# Design review: a minibinder for an Rrf2 family transcriptional regulator

The target is an Rrf2 family transcriptional regulator from an Acidobacteriota bacterium.

Target sequence: MLMLSKSSAYAIRALSYLAMQPPGKLCGSREISEQEDIPSSFLCKILLDLRRKRMLRSYKGIGGGYELALPPDKINLLMIVQCIEGEMTLTECILEEGQCSVHGQCALHDSWVELRNQLMHFLETQTLANLVRTRLNQQSDPAEHKRLETSGFKDQSTSLSTKPSA

Starting binder sequence: GPEERLKAALKLLKMLLDIIENSKNPEVKEAAFEKMFDVLVKYGIEIEFDDYYDDEEDDEDDDIKSITKNARKKVEYLLSQ

Backbone model:
Amino acid sequence: MLMLSKSSAYAIRALSYLAMQPPGKLCGSREISEQEDIPSSFLCKILLDLRRKRMLRSYKGIGGGYELALPPDKINLLMIVQCIEGEMTLTECILEEGQCSVHGQCALHDSWVELRNQLMHFLETQTLANLVRTRLNQQSDPAEHKRLETSGFKDQSTSLSTKPSA
Amino acid sequence: GPEERLKAALKLLKMLLDIIENSKNPEVKEAAFEKMFDVLVKYGIEIEFDDYYDDEEDDEDDDIKSITKNARKKVEYLLSQ
Repeated sequence: MLMLSKSSAYAIRALSYLAMQPPGKLCGSREISEQEDIPSSFLCKILLDLRRKRMLRSYKGIGGGYELALPPDKINLLMIVQCIEGEMTLTECILEEGQCSVHGQCALHDSWVELRNQLMHFLETQTLANLVRTRLNQQSDPAEHKRLETSGFKDQSTSLSTKPSA
Repeated sequence: GPEERLKAALKLLKMLLDIIENSKNPEVKEAAFEKMFDVLVKYGIEIEFDDYYDDEEDDEDDDIKSITKNARKKVEYLLSQ
């Protein structure tokens, strides 16, 4: 399972949205669904799963909603994917579904293990804080960004268009 | 066709909701709950979803009951049309 499911992708979007909010703001499910274009049936299950794994706190009633239960720099992609997909195993053989039938003796085993370890490392090192920082840099003020594009100042990359250190 | 597939999906959802509410086997209930969402997503059936906050520490069963109630309400509405 080398690709993120649709549910994992939606979960990353929902958590990123929450991470972009001012501290202390609670977001309702309708707001998250509308702002991130996540179908409500996906979001309902995603929010339940994330709360069960203590990645979100929820508050019922008027003025209630959701907030992150951990700082964004303590939430990485591997945690999110495992929460949504269950225990994600990258020990499966690239040639077979399930465990490697030759138990490390196939010609691709060593190369696959190295690639899998790099993938695991990538997922572990990509924090929600990093994703939010990159997203905000790419998502300049929509009004300002739209105005600059329509005014003919096409060479003006401004404001939030900073080079990410990645 | 599409109408026939939706009607079959609604009947399946009704059966899944009955399992969620009545089964004494937690693994069967959880499997049915997971399958319910797969079907809801596949057919674009949106349910109302109340915002929650934790007044006490035992709200997992309350969340499942609330979601199941809202899903049943939507399914029965769609079946009545």

The structures and the effects on binding described here were all computed by a prediction model; none was measured, so they are best read as reasonable guesses.

## Helix 2 and loop position 49

The first round combined F33L + V41I + F49L. In the starting binder, F33 and V41 sat on helix 2, with F33 packed against target K45 and L48, and V41 against target F42. F49, in the loop that follows, packed on target S29, C44 and L47. The triple swap was a far better predicted binder than the start and became the running best. L33 now made only slight contact with L48 and R52, while I41 reached S41 as well as F42, and L49 lay against S29 and S40. Binder F37 also gained contact with L48, and I47 with C44. A plausible reason is that the smaller leucines let neighboring side chains settle closer, but the three swaps were never separated.

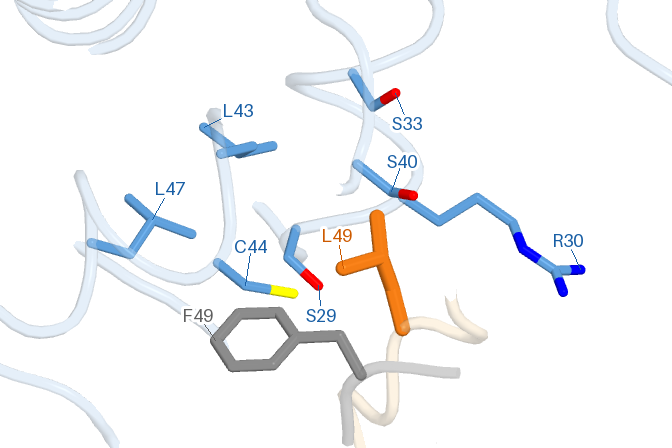
Close-up of F49L, with the old side chain in gray, the new one in orange and target residues including S29, S40 and C44 in blue. Each close-up shows one of several predicted models, with close polar atoms joined by dashes; a bond that most other predictions lack is treated as absent in the text.

## The R51/R52 edge and the middle of helix 2

The next round tried K11E + Y52D + E60D. K11 on helix 1 and Y52 in the acidic loop had no steady contact with the target. E60, near the start of helix 3, packed on target R52 and formed a salt bridge with it. Together the swaps were predicted to be neutral, and the running best stayed as it was. D60 paired with both R51 and R52, while positions 11 and 52 remained without steady contacts. Aspartate keeps glutamate's negative charge, which probably explains why the arginine pairing survived.

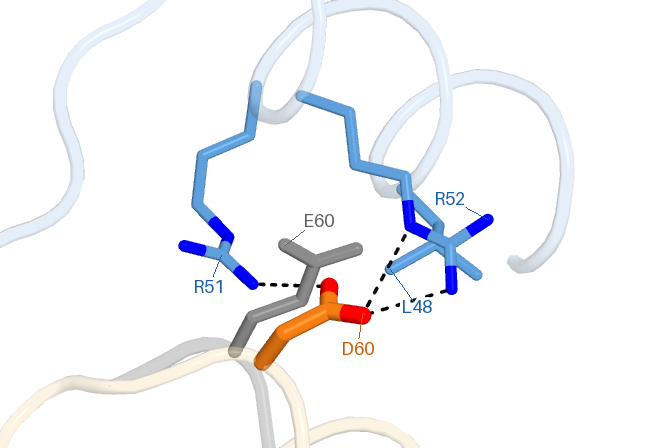
Close-up of E60D beside target residues L48, R51 and R52.

F37M + E48D + Y52D followed. F37, in the middle of helix 2, packed on target C44, K45 and L48; E48 and Y52, both in the loop, had no steady contacts. The modelled interface deteriorated badly, and the set was dropped. M37 kept C44 and K45 but lost L48, and binder D51 lost its contacts with G28 and S29. Methionine has no aromatic ring, so it may fill this patch less well than phenylalanine, though the shared round leaves that unproven.

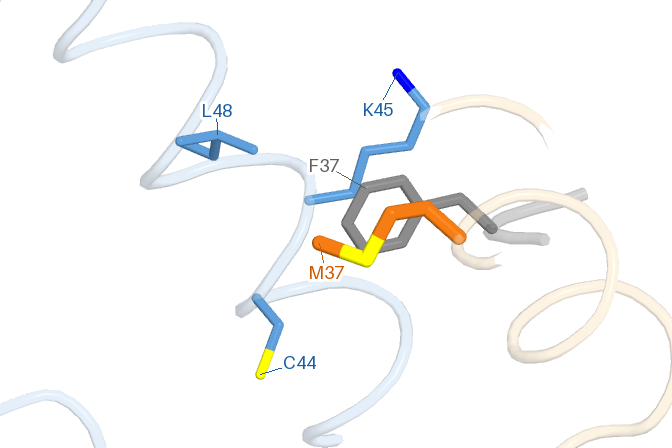
Close-up of F37M beside target residues C44, K45 and L48.

E30Y + D58E + E60D then altered three acidic positions facing the arginines. E30 on helix 2 and E60 on helix 3 each formed a salt bridge with target R52, and loop residue D58 formed one with R51. This version ranked worse in the predictions, and the running best was kept. Y30 packed on R52 without a charge to offer it, E58 had no steady contact, and D60 paired with R51 alone. The likeliest reason is the net loss of charge pairing along this edge.

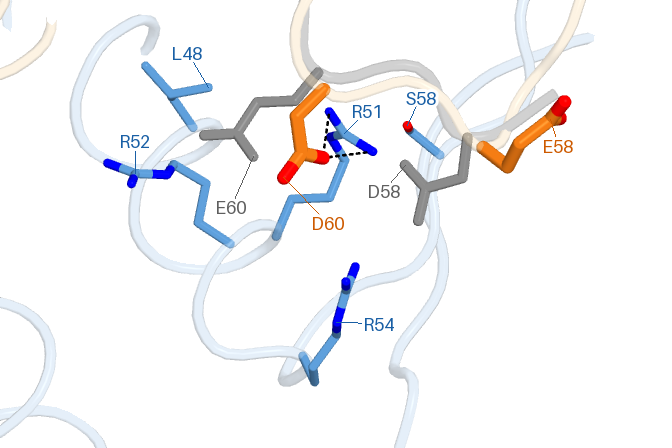
Close-up of E60D and D58E, with target residues including R51, R52 and S58.

## The S29 pocket side and the K60/G61 stretch

L49D + Y53D changed two loop positions. L49 packed on target S29 and S40. Y53 packed on K60, and its backbone hydrogen-bonded to the backbone of G61. The pair was predicted to be strongly damaging and was not carried forward. D49 did gain a hydrogen bond to S29 but lost contact with S40, and D53 was left just grazing G61. Aspartate is small and charged, so it probably cannot replace the packing that leucine and tyrosine supplied. Which swap cost more is unknown.

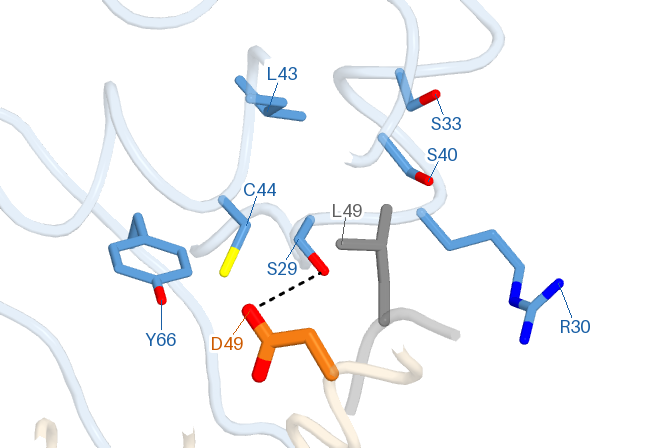
Close-up of L49D, with target residues including S29, S40 and C44.

E30L + E56Y + E60P returned to the arginine edge. E30 and E60 again began with salt bridges to target R52, while E56 in the loop had no steady contact. The result was a poorer predicted binder, so the running best stood. L30 had no steady contact, P60 came only marginally near R51, and Y56 did little more than brush K60. Binder F37 also lost its contact with L48. Neither leucine nor proline carries a charge, so both glutamate pairings with R52 disappeared, a likely part of the decline.

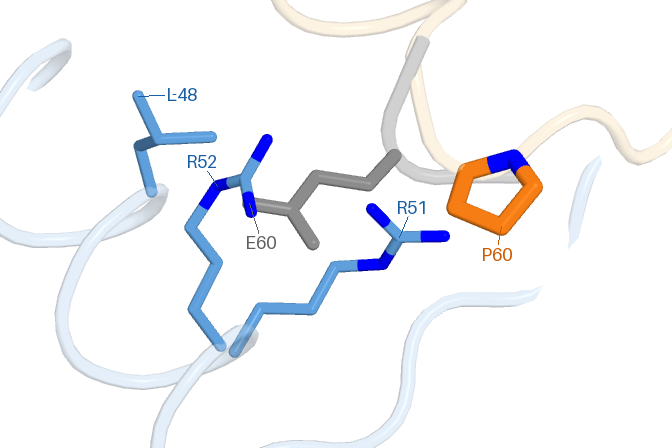
Close-up of E60P beside target residues L48, R51 and R52.

## The C44/K45 patch and its neighbors

F37Y + E60L came next. F37 packed on target C44, K45 and L48, and E60 held its salt bridge with R52. The double swap ranked far worse by prediction and was set aside. Y37 touched the same three residues as before, so its contacts do not explain the drop. L60 packed on R51 and R52 but could not pair with their charges, and that loss may account for some of the damage.

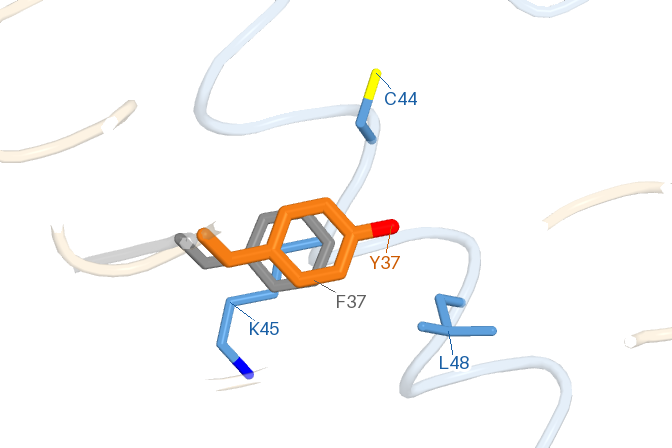
Close-up of F37Y beside target residues C44, K45 and L48.

L49Q + Y53H + D62E touched both ends of the loop and helix 3. L49 packed on target S29 and S40, Y53 packed on K60 and shared a backbone hydrogen bond with G61, and D62 was only faintly in contact with K60. The trio was predicted to be highly deleterious, leaving the running best in place. H53 kept both of tyrosine's contacts. Q49 packed on S29 and C44 and hydrogen-bonded to S29, but binder I47 lost C44, and E62 had no steady contact. Glutamine's polar side chain may suit this packed spot poorly, even with the added hydrogen bond.

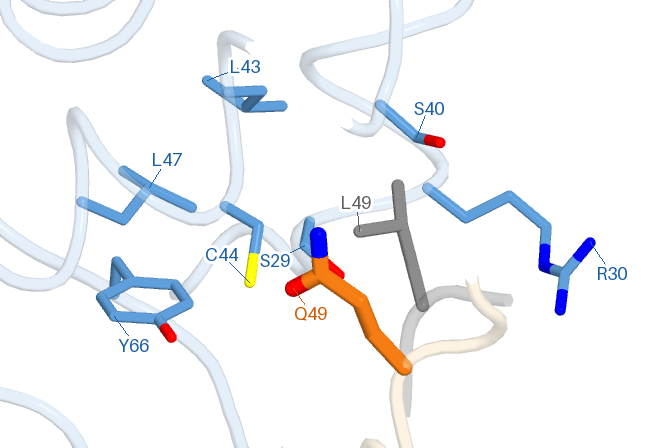
Close-up of L49Q, with target residues including S29, S40 and C44.

F37Y + D62P + D63E put tyrosine at 37 in new company. F37 still packed on C44, K45 and L48, D62 scarcely met K60, and D63 on helix 3 formed salt bridges with target R51 and K60. The modelled interface deteriorated, and none of the swaps was kept. Y37 again held all three contacts, and P62 packed on K60. E63 kept R51 and gained Y66, but gave up its pairing with K60. Binder D51 also lost its contacts with G28 and S29, which may matter more than the local gains.

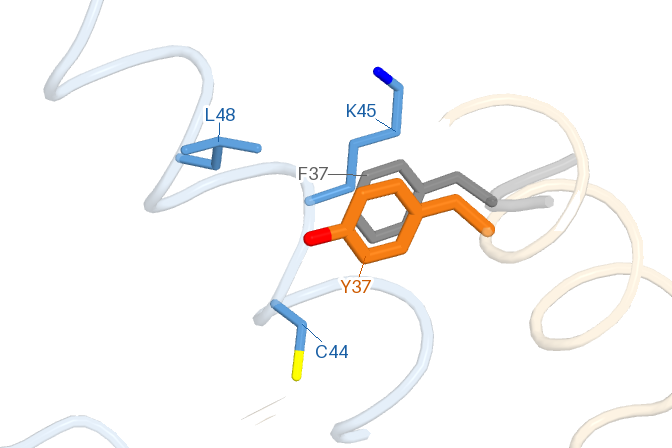
Close-up of F37Y beside target residues C44, K45 and L48, with D62P and D63E also present in the design.

F37W + Y53N changed both aromatic positions at once. F37 packed on target C44, K45 and L48; Y53 packed on K60 and bonded through its backbone to G61. The pair was a much poorer predicted binder, and the running best remained. The model gave no trustworthy placement for this version, so its new contacts cannot be read. Tryptophan's greater bulk at 37 is one possible cause, and the loss of tyrosine's ring at 53 is another.

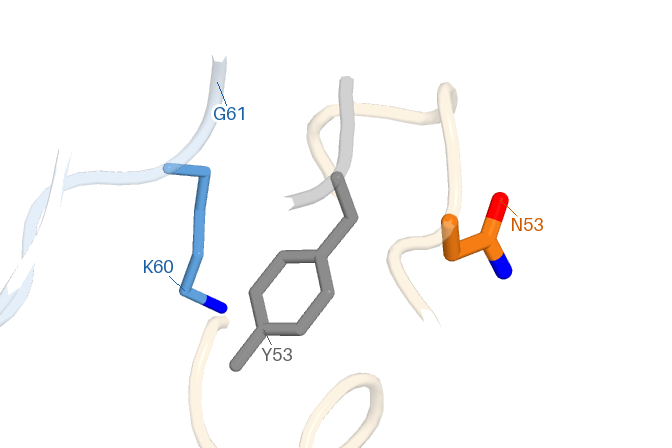
Close-up of Y53N near target residues K60 and G61, with the variant laid onto the earlier design's pose.

Y53R + I67F paired the same loop position with one on helix 3. Y53 began with its packing on K60 and its backbone bond to G61, while I67 lay at the margin of contact with C44. The predictions ranked this version far worse, and it was dropped. R53 hydrogen-bonded to the backbone of Y59 but no longer packed on K60. F67 packed on C44, while binder I47 lost its contact there. Arginine and K60 are both positively charged, so repulsion may have contributed.

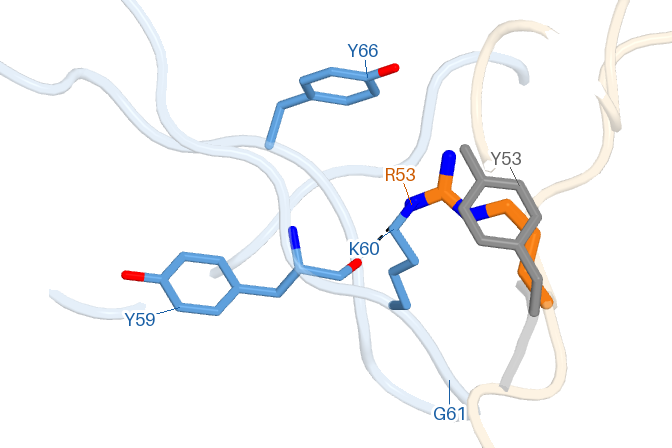
Close-up of Y53R, with target residues Y59, K60, G61 and Y66.

## The acidic loop

E30R + D54R + E57R replaced three acids with arginine. E30 formed its salt bridge with target R52, while loop residues D54 and E57 hardly reached K60. The swaps were predicted to be damaging, and the running best was unchanged. R30 and R54 had no steady contacts, and R57 stayed at the fringe of K60. Binder D51 gained a salt bridge with target R30, yet the design still ranked lower. Placing positive charge opposite a positively charged surface is the probable problem.

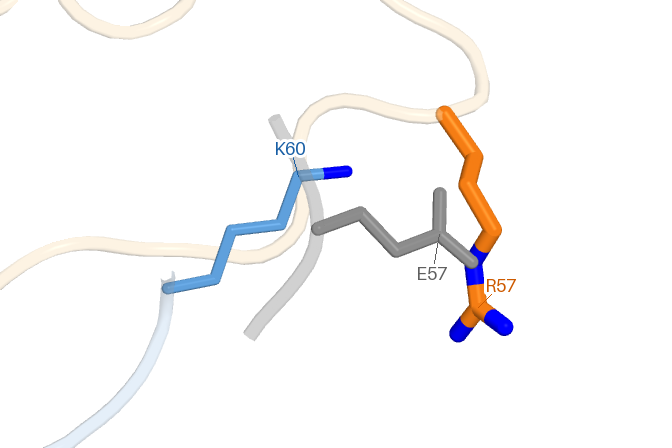
Close-up of E57R near target residue K60, with the old binder laid onto the new pose.

Y52D + S66N + E76D swapped three residues, one in the loop and two on helix 3, none with a steady target contact. Together they gave a better predicted binder, and all three were carried into the running best. D52 only skimmed G61, and N66 and D76 still had no steady contact. Elsewhere, binder E48 formed a salt bridge with target R30, the backbone of L49 hydrogen-bonded to R30, and the backbone of D58 to R51. Those gains may explain the improvement, but the swapped side chains do not show how they arose.

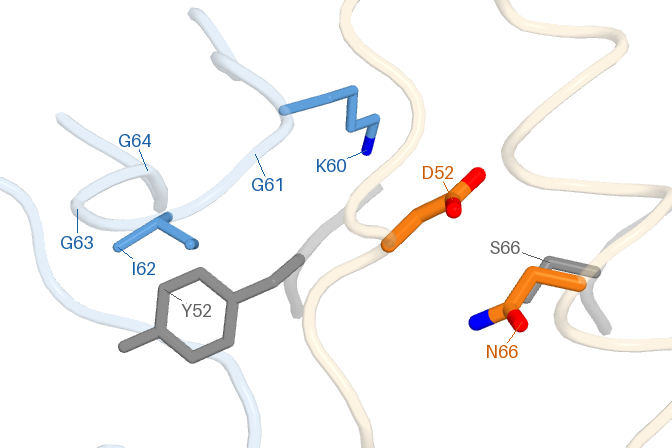
Close-up of Y52D and S66N, with target residues including K60, G61 and I62.

D51P + D59L was tried on this updated design. D51 packed on target G28 and hydrogen-bonded to both the side chain and the backbone of S29; D59 was on the edge of contact with R51. The modelled interface deteriorated sharply, and the running best held. The binder settled in a different pose, in which P51 had no steady contact and L59 packed on L48. Proline's side chain cannot form the hydrogen bonds aspartate made to S29, which may have helped unseat the loop.

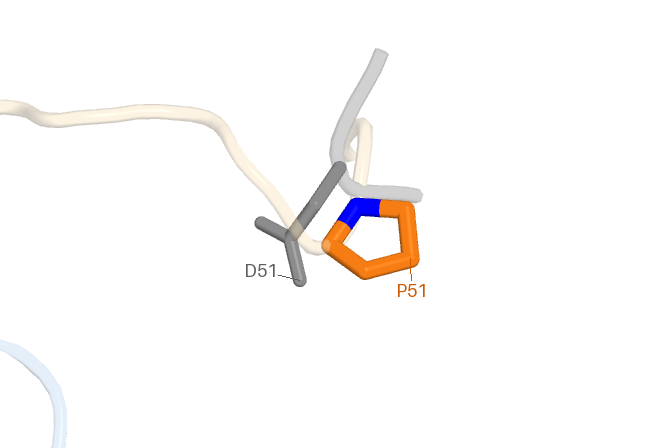
Close-up of D51P, with the old binder laid onto the new pose and no target residue close enough to be drawn.

## From F42 to the arginines

I41N + L49Q + D50L spanned helix 2 and the loop. I41 packed on target S41 and F42. L49 packed on S29, R30 and S40, with its backbone hydrogen-bonded to R30, and D50 lightly met S29 and R30. The trio ranked far worse in the predictions and was not adopted. No reliable placement emerged, so the new contacts cannot be described. Polar asparagine and glutamine in place of two greasy side chains offer a reasonable, though untested, explanation.

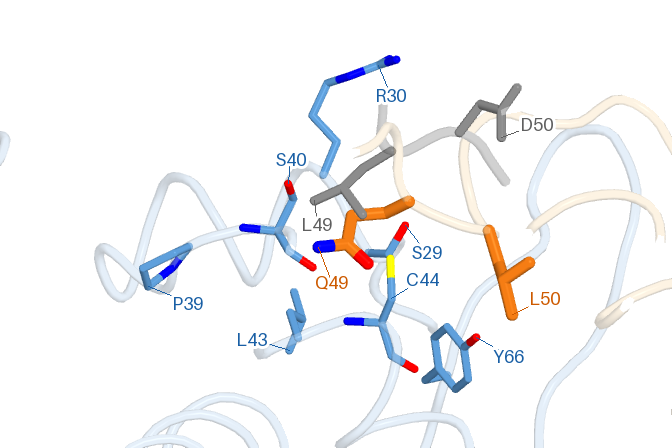
Close-up of L49Q and D50L, with target residues including S29, R30 and S40, and the variant laid onto the earlier design's pose.

I41M + E60D changed one position on each of helices 2 and 3. I41 packed on S41 and F42, and E60 packed on R52 while forming a salt bridge with it. The pair was predicted to be advantageous and became the running best. M41 kept F42 but not S41. D60 paired with both R51 and R52, and binder D51 gained packing on S29, although the backbone bond from D58 to R51 was lost. The wider charge pairing at 60 is a likely contributor, but the round does not separate it from the methionine.

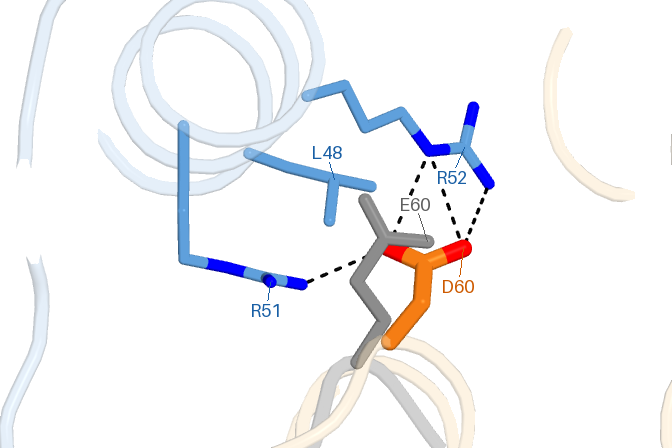
Close-up of E60D beside target residues L48, R51 and R52.

## The resulting design

The last version is the overall best, predicted to be a far better binder than the start. It carries F33L, V41M, F49L, Y52D, E60D, S66N and E76D.

Final binder sequence: GPEERLKAALKLLKMLLDIIENSKNPEVKEAALEKMFDVLMKYGIEIELDDDYDDEEDDDDDDIKNITKNARKKVDYLLSQ

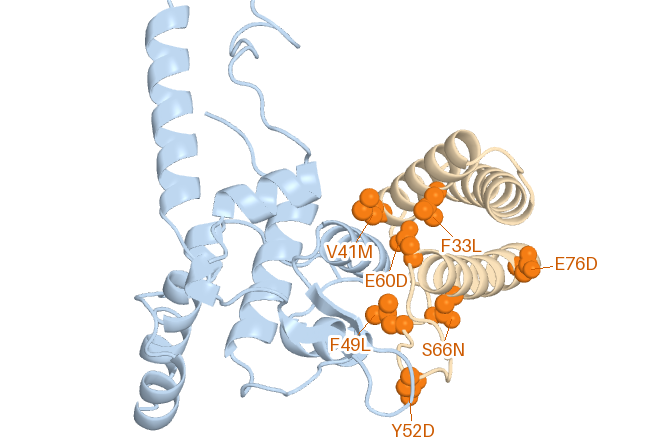
The whole final complex, with the target in pale blue, the binder in pale orange and the side chains that differ from the start shown as orange spheres.

## What this target wants from a binder

The predictions favor a greasy center framed by acids. At 37, phenylalanine against C44, K45 and L48 is the safest choice: methionine, tyrosine and tryptophan all appeared only in poorer rounds, though never alone. Position 41 wants a hydrophobic side chain against F42. Isoleucine and methionine both appeared in improved designs, while asparagine came with a large loss. Position 49 favors leucine near S29 and S40; aspartate and glutamine fared badly even where they gained a hydrogen bond to S29.

Around that center, the target's basic residues call for negative charge. Glutamate at 30 pairs with R52, and tyrosine, leucine and arginine there all came in worse rounds. Position 60 wants an acid for R51 and R52. Aspartate served in the best design but did not rescue every combination, while leucine and proline gave up the pairing. Aspartate at 63 reaches both R51 and K60. Glutamate at 34, paired with K45, and at 46, bonded to S40, were never varied, so keeping them is the cautious course.

In the loop, aspartate at 51 holds S29, and tyrosine at 53 packs on K60. Every replacement tried at 53 came in a much worse round, always with other swaps. Position 52 is less clear: aspartate there appeared in neutral, poorer and better rounds.

The main things to avoid are polar side chains in the greasy center, lost or reversed charge facing the arginines, and proline at 51.